Scientist: The target is Cu-Zn superoxide dismutase from Psychrobacter: MKKLLTTSAILASALALSACQTTPTKGDLPAEVQPVLQAQMQTVDVSQAHLGKMYLRPIQGGVQVFGELTGLNPGSTYAIHIHENGTCANKGQDAGGHFNALNKPHGHPSSMESHAGDLPNITADANGVARMNFVRKDISVDPRVANTVHNRAFIIHAGADDYTSQPAGNSGDRMACGVIEAY

The starting minibinder is: QESRSDMYMVYQSRKEALAFFRWFFGPDNKEAVEEVEKILEENPGEKKIEFEIKADDITYAFKVEFLN

Predicted complex (target, then binder):
Amino acid sequence: MKKLLTTSAILASALALSACQTTPTKGDLPAEVQPVLQAQMQTVDVSQAHLGKMYLRPIQGGVQVFGELTGLNPGSTYAIHIHENGTCANKGQDAGGHFNALNKPHGHPSSMESHAGDLPNITADANGVARMNFVRKDISVDPRVANTVHNRAFIIHAGADDYTSQPAGNSGDRMACGVIEAY
Amino acid sequence: QESRSDMYMVYQSRKEALAFFRWFFGPDNKEAVEEVEKILEENPGEKKIEFEIKADDITYAFKVEFLN
Repeated sequence: MKKLLTTSAILASALALSACQTTPTKGDLPAEVQPVLQAQMQTVDVSQAHLGKMYLRPIQGGVQVFGELTGLNPGSTYAIHIHENGTCANKGQDAGGHFNALNKPHGHPSSMESHAGDLPNITADANGVARMNFVRKDISVDPRVANTVHNRAFIIHAGADDYTSQPAGNSGDRMACGVIEAY
Repeated sequence: QESRSDMYMVYQSRKEALAFFRWFFGPDNKEAVEEVEKILEENPGEKKIEFEIKADDITYAFKVEFLN
């Protein structure tokens, strides 16, 4: 009569639940693409949700800016820029304006008439993942030079950069921030 | 559909580029990695390669430059 209760207790099926939660996340960066700077990206709201990382890798003739961000709205396009001050205080407002070492207007990042901190928009895929890989030729990772991006900040905006409006491409509110620091 | 992401990359070698693409698309986009592998294999001497990869409702438009 009590045999049925003991078989239900064998439903250690709970062990199966743990095995199904493998994270399909990226592994470590491969040795061939090791950066020297990184930024941990977090939302500026009270949740401070982690979105992932941005990386900066020196190459001959410039700096590769790349990364992967998660938890974004699928299909949405967001502006992202390097801002002048390495702080996320005051909901990212204390980061200041776009990093502008060469005193240029805001523009498309492939234009000679763009801020050193200007970058292409990112678009979240069906999984809410946005990716970047872009080369700027007018920045450095070396903290000893004026055009360094060391101790500056990435800012993600709620809207897209229109690539023309001054001073920030009409990108909307600051949504996420990460201070650029040593990798 | 039809969000587009423009990617501009500079590498020393196809080995570096492929390591990046495996990191960039993996583990969830193995077909995209295989397509990139084929494109790189089919264009072994080109200093500049442009191609599109569709993954997860994004069209990635890659411009890849090799320094050597």

All structures and binding outcomes here are predictions from modelling, not measurements.

What does N29G, in a binder loop, do?

Colleague: It is predicted to destabilize the complex, so the starting design remains the running best. Binder Asn29 has no lasting contact with the target, yet the glycine mutant cannot be placed reliably. Glycine may loosen the loop, but the contacts offer no explanation.

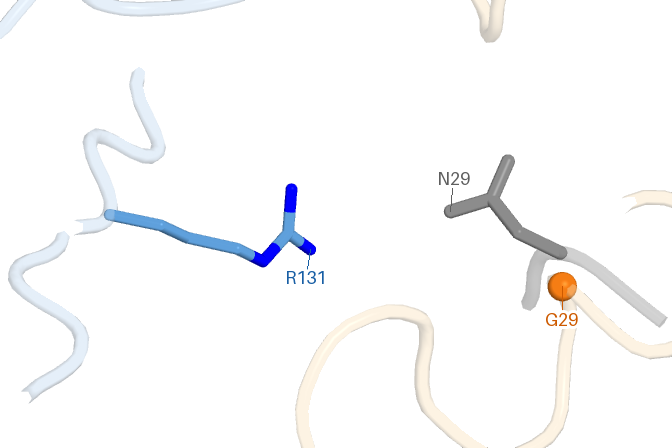
N29G is overlaid on the earlier pose near target Arg131, with the old side chain gray, the new residue orange and target residues blue. In every panel, a dashed line is a polar contact in that particular model; some don't hold up in repeat predictions, and the text doesn't count them.

Scientist: What about D28F, in the binder's first helix?

Colleague: That is a predicted loss too, and Asp28 stays. The aspartate makes no consistent target contact, and with a large hydrophobic ring in its place the binding mode becomes uncertain. No lost contact at this position accounts for it.

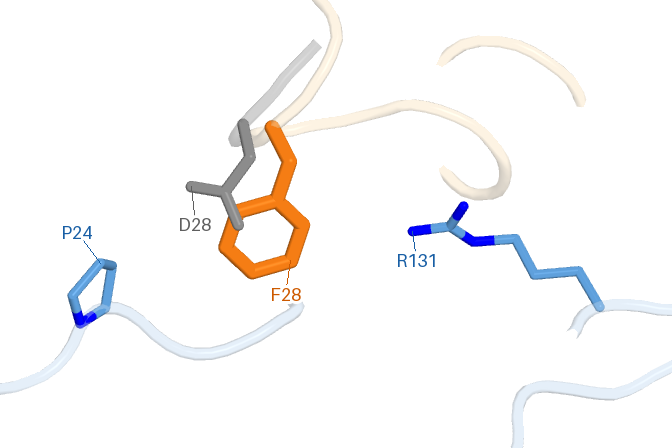
D28F is shown with target Pro24 and Arg131.

Scientist: How does I58W fare in the third strand?

Colleague: The modelled interface deteriorates sharply, and the mutation is dropped. Binder Ile58 rests against target Thr123 and Asp125, whereas the tryptophan mutant finds no dependable arrangement. The indole may be too bulky for that spot.

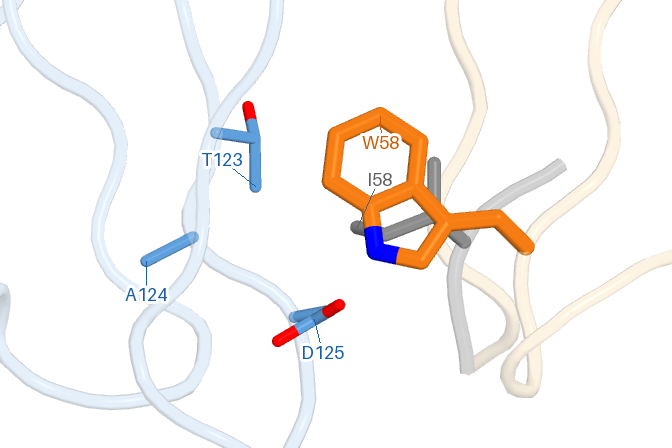
I58W is shown with target Thr123, Ala124 and Asp125.

Scientist: And M9H, in the first strand?

Colleague: Predicted stability is essentially unchanged, so the running best keeps Met9. Both side chains lie against target Asn133, and histidine adds a hydrogen bond to it. That bond may only repay the cost of taking a polar group out of water.

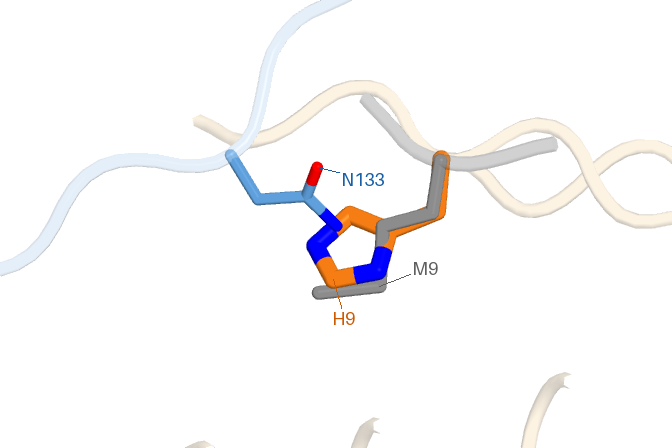
M9H is shown beside target Asn133.

Scientist: What happens when F24G removes a ring from the first helix?

Colleague: The modelled interface improves, making this the running best. Binder Phe24 touches target Arg131 and hydrogen-bonds through its backbone to Lys26 and Arg131; glycine keeps only the Lys26 bond. The binder also shifts. Its backbone bond to target Asn133 passes from Tyr8 to Val10, and its Met7 leaves Met132 and Asn133. Binder Ser5 now reaches target Asp125, and Met9 reaches Arg131. Removing the ring plausibly lets the first strand settle into a more favorable alignment.

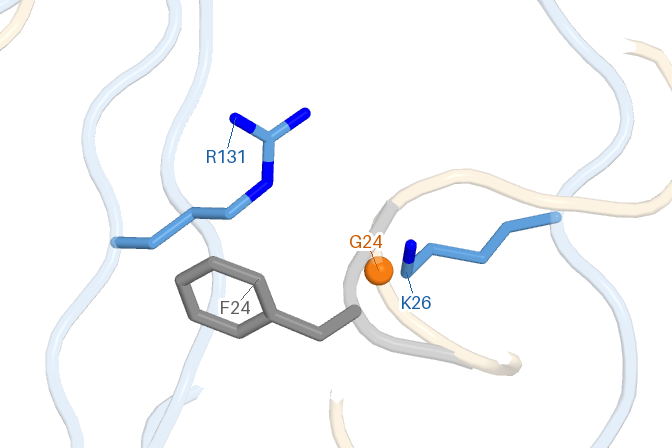
F24G is shown with target Lys26 and Arg131.

Scientist: What does A19F do in the same helix?

Colleague: It brings a large predicted loss, so Ala19 stays. Alanine sits against target Pro30 and Glu32, while phenylalanine meets Pro30 and Val33. Despite new contacts elsewhere, binder Trp23 loses target Pro30 and its hydrogen bond to the Gly27 backbone, and binder Ser5 loses Asp125. The added ring may wedge the helix away from the target loop.

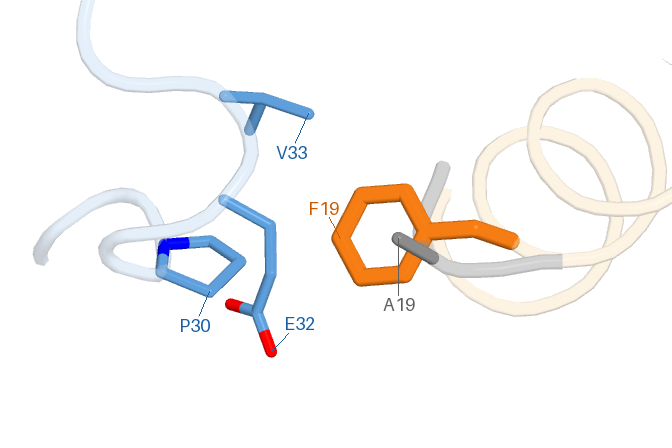
A19F is shown with target Pro30, Glu32 and Val33.

Scientist: Back in the first strand, how does M9Y compare?

Colleague: It is predicted to destabilize the complex and is set aside. Tyrosine touches the same target residues that methionine now does: Arg131, Met132 and Asn133. Binder Tyr60 gains target Asp125, but binder Met7 loses Arg131. A rigid ring perhaps fits this stretch less easily than a flexible chain, although the smaller histidine is tolerated in the earlier pose.

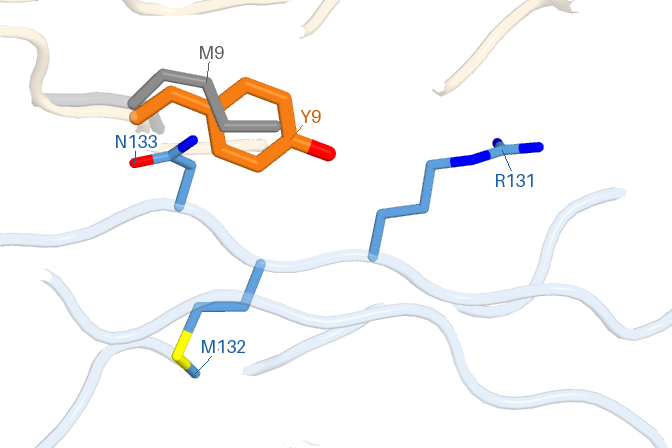
M9Y is shown with target Arg131, Met132 and Asn133.

Scientist: And M7E, along that strand?

Colleague: This is a predicted gain, and it becomes the running best. Where binder Met7 simply leans on target Arg131, glutamate forms a salt bridge with it. Pairing opposite charges is the likely benefit, though binder Tyr8 also picks up target Pro120.

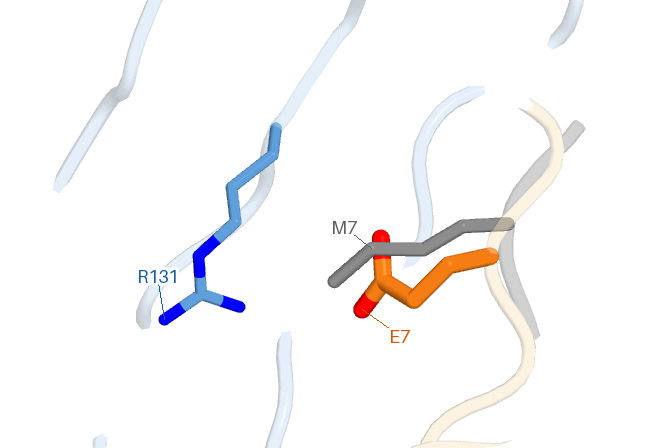
M7E is shown beside target Arg131.

Scientist: What comes of combining K30P in the second helix with D56G in a loop?

Colleague: Together they are predicted to stabilize the complex, and both carry forward. Neither position holds a steady target contact just before or after the change. Binder Phe25 and Tyr60 come to lie against target Arg131, while the Glu7 salt bridge and Tyr8's contact with target Pro120 disappear. Proline restricts a backbone and glycine frees it, so the effect may be indirect, and neither mutation can be credited alone.

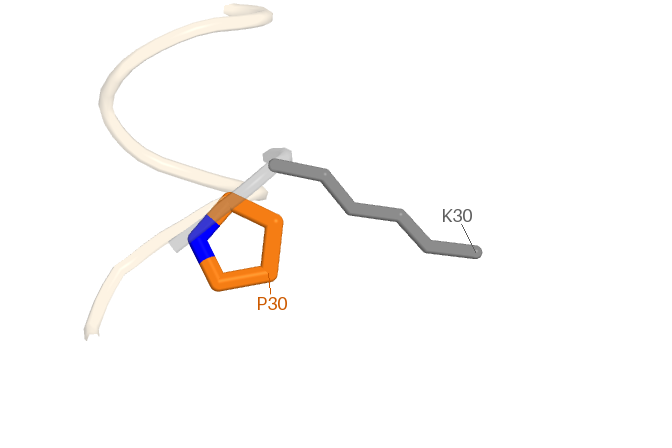
K30P is shown with no target residue near enough to draw.

Scientist: How about S5E, in the first strand?

Colleague: The modelled interface deteriorates, so Ser5 is retained. Serine touches target Asp125, while glutamate finds no lasting partner. Repulsion between the two carboxylates is a reasonable explanation.

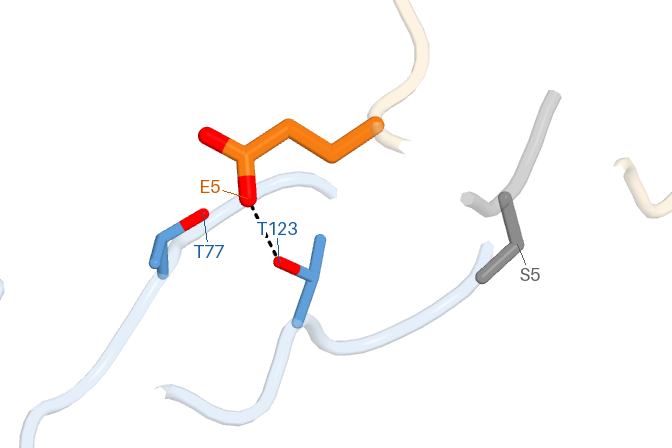
S5E is shown with target Thr77 and Thr123, with the old binder overlaid on the new pose.

Scientist: What does I58V do in the third strand?

Colleague: The result is a predicted loss, leaving the running best unchanged. Binder Ile58 now sits against target Asp125 and Ala126; valine only grazes Ala126 and Asn127, and the binder shifts. Since tryptophan also loses, this position seems to suit a side chain of about isoleucine's size.

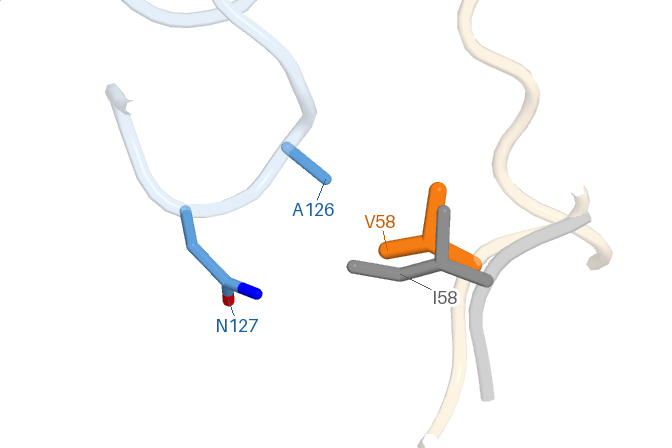
I58V is shown with target Ala126 and Asn127, with the old binder overlaid on the new pose.

Scientist: And V10P, in the first strand?

Colleague: It is predicted to destabilize the complex severely and is discarded. Binder Val10 forms a backbone hydrogen bond with target Asn133 and nestles against Phe134 and Val135. The proline mutant has no trustworthy placement. Proline lacks an amide hydrogen and fits strands poorly, so it probably disrupts that pairing.

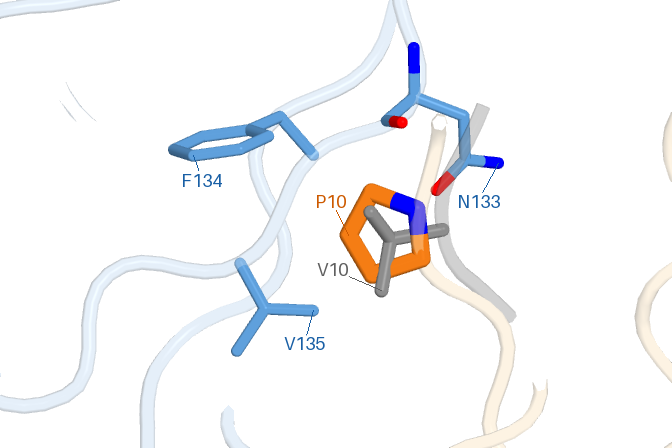
V10P is overlaid on the earlier pose with target Asn133, Phe134 and Val135.

Scientist: What about V10I together with Q12I, in the following loop?

Colleague: The predicted loss is large, and neither is kept. The binder adopts a different pose in which neither isoleucine holds on to the target. Val10's backbone pairing and side-chain contacts are gone, as is Gln12's contact with target Ile59. Either mutation, or both, could be responsible.

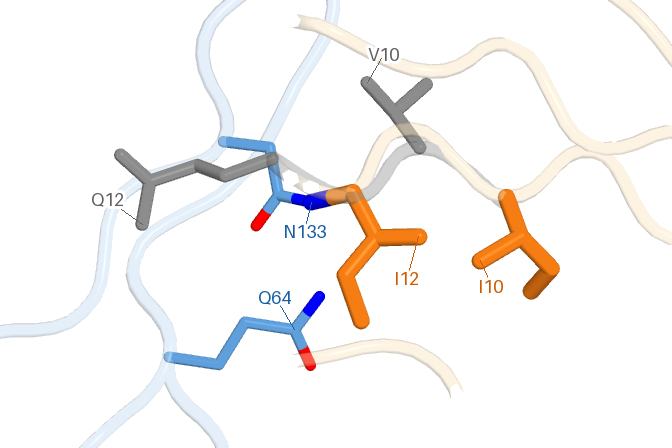
V10I and Q12I are shown with target Gln64 and Asn133, with the old binder overlaid on the new pose.

Scientist: How does the first-strand mutant with S5K and M9N fare?

Colleague: The modelled interface deteriorates greatly, so both are dropped. Binder Lys5 keeps serine's contact with target Asp125, adds Thr123 and Ala124, and hydrogen-bonds to the Thr123 backbone. Binder Asn9 bonds to the backbone of target Asn133 but gives up methionine's contacts with Arg131 and Met132. Binder Trp23 gains target Phe66 and Gly67, while Tyr60 loses Asp125 and Arg131. The new bonds may not offset the packing lost around Arg131, but the two mutations' effects cannot be separated.

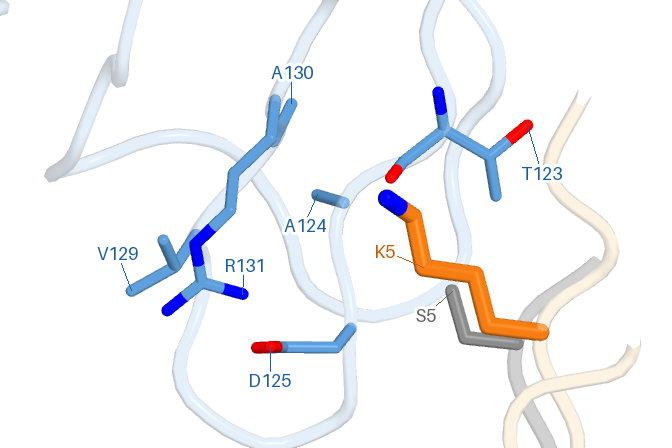
S5K is shown with target Thr123, Ala124, Asp125, Val129, Ala130 and Arg131.

Scientist: What does Y8Q do in that strand?

Colleague: It gives a predicted gain and becomes the running best. Binder Tyr8 lies against target Phe134, whereas glutamine only brushes Asn133. The contacts do not explain why touching less helps here.

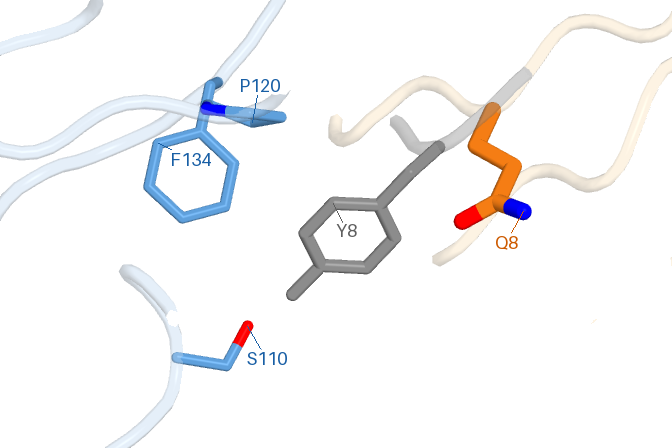
Y8Q is shown with target Ser110, Pro120 and Phe134.

Scientist: Which design is best overall?

Colleague: The one carrying M7E, Y8Q, F24G, K30P and D56G, which has a confidently modelled interface and a large predicted gain over the start. Its sequence is: QESRSDEQMVYQSRKEALAFFRWGFGPDNPEAVEEVEKILEENPGEKKIEFEIKAGDITYAFKVEFLN

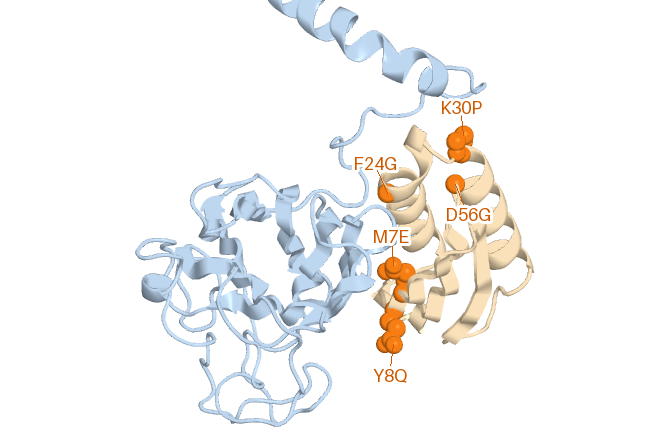
The final complex shows the target in pale blue and the binder in pale orange, with side chains that differ from the start as orange spheres.

Scientist: So what does this target want from a binder?

Colleague: The predictions favor a binder strand paired with the target backbone at Asn133. Binder Val10 supplies that bond and a compact hydrophobic side chain against target Phe134 and Val135. Beside it, flexible Met9 spans target Arg131 and Asn133, Tyr11 covers Asn133, and Gln12 reaches Ile59.

On the binder's first helix, they favor a small Ala19 against target Pro30. Acidic Glu16 pairs with target Arg57, and aromatic Phe20 and Trp23 cover the patch around target Phe66, though no mutation tests those three. Binder Phe25 and Tyr60 set their rings against target Arg131, and medium-sized Ile58 fits against target Asp125 and Ala126. Glycine at binder position 24 and glutamine at 8 are preferred to the original rings, so more contact is not always better.

In the binder, the predictions argue against proline at 10, large rings at 9, 19 or 58, shortening Ile58, and a negative charge at 5 near target Asp125. They also advise care with binder Asp28 and Asn29, where mutations bring predicted losses even though neither residue steadily touches the target.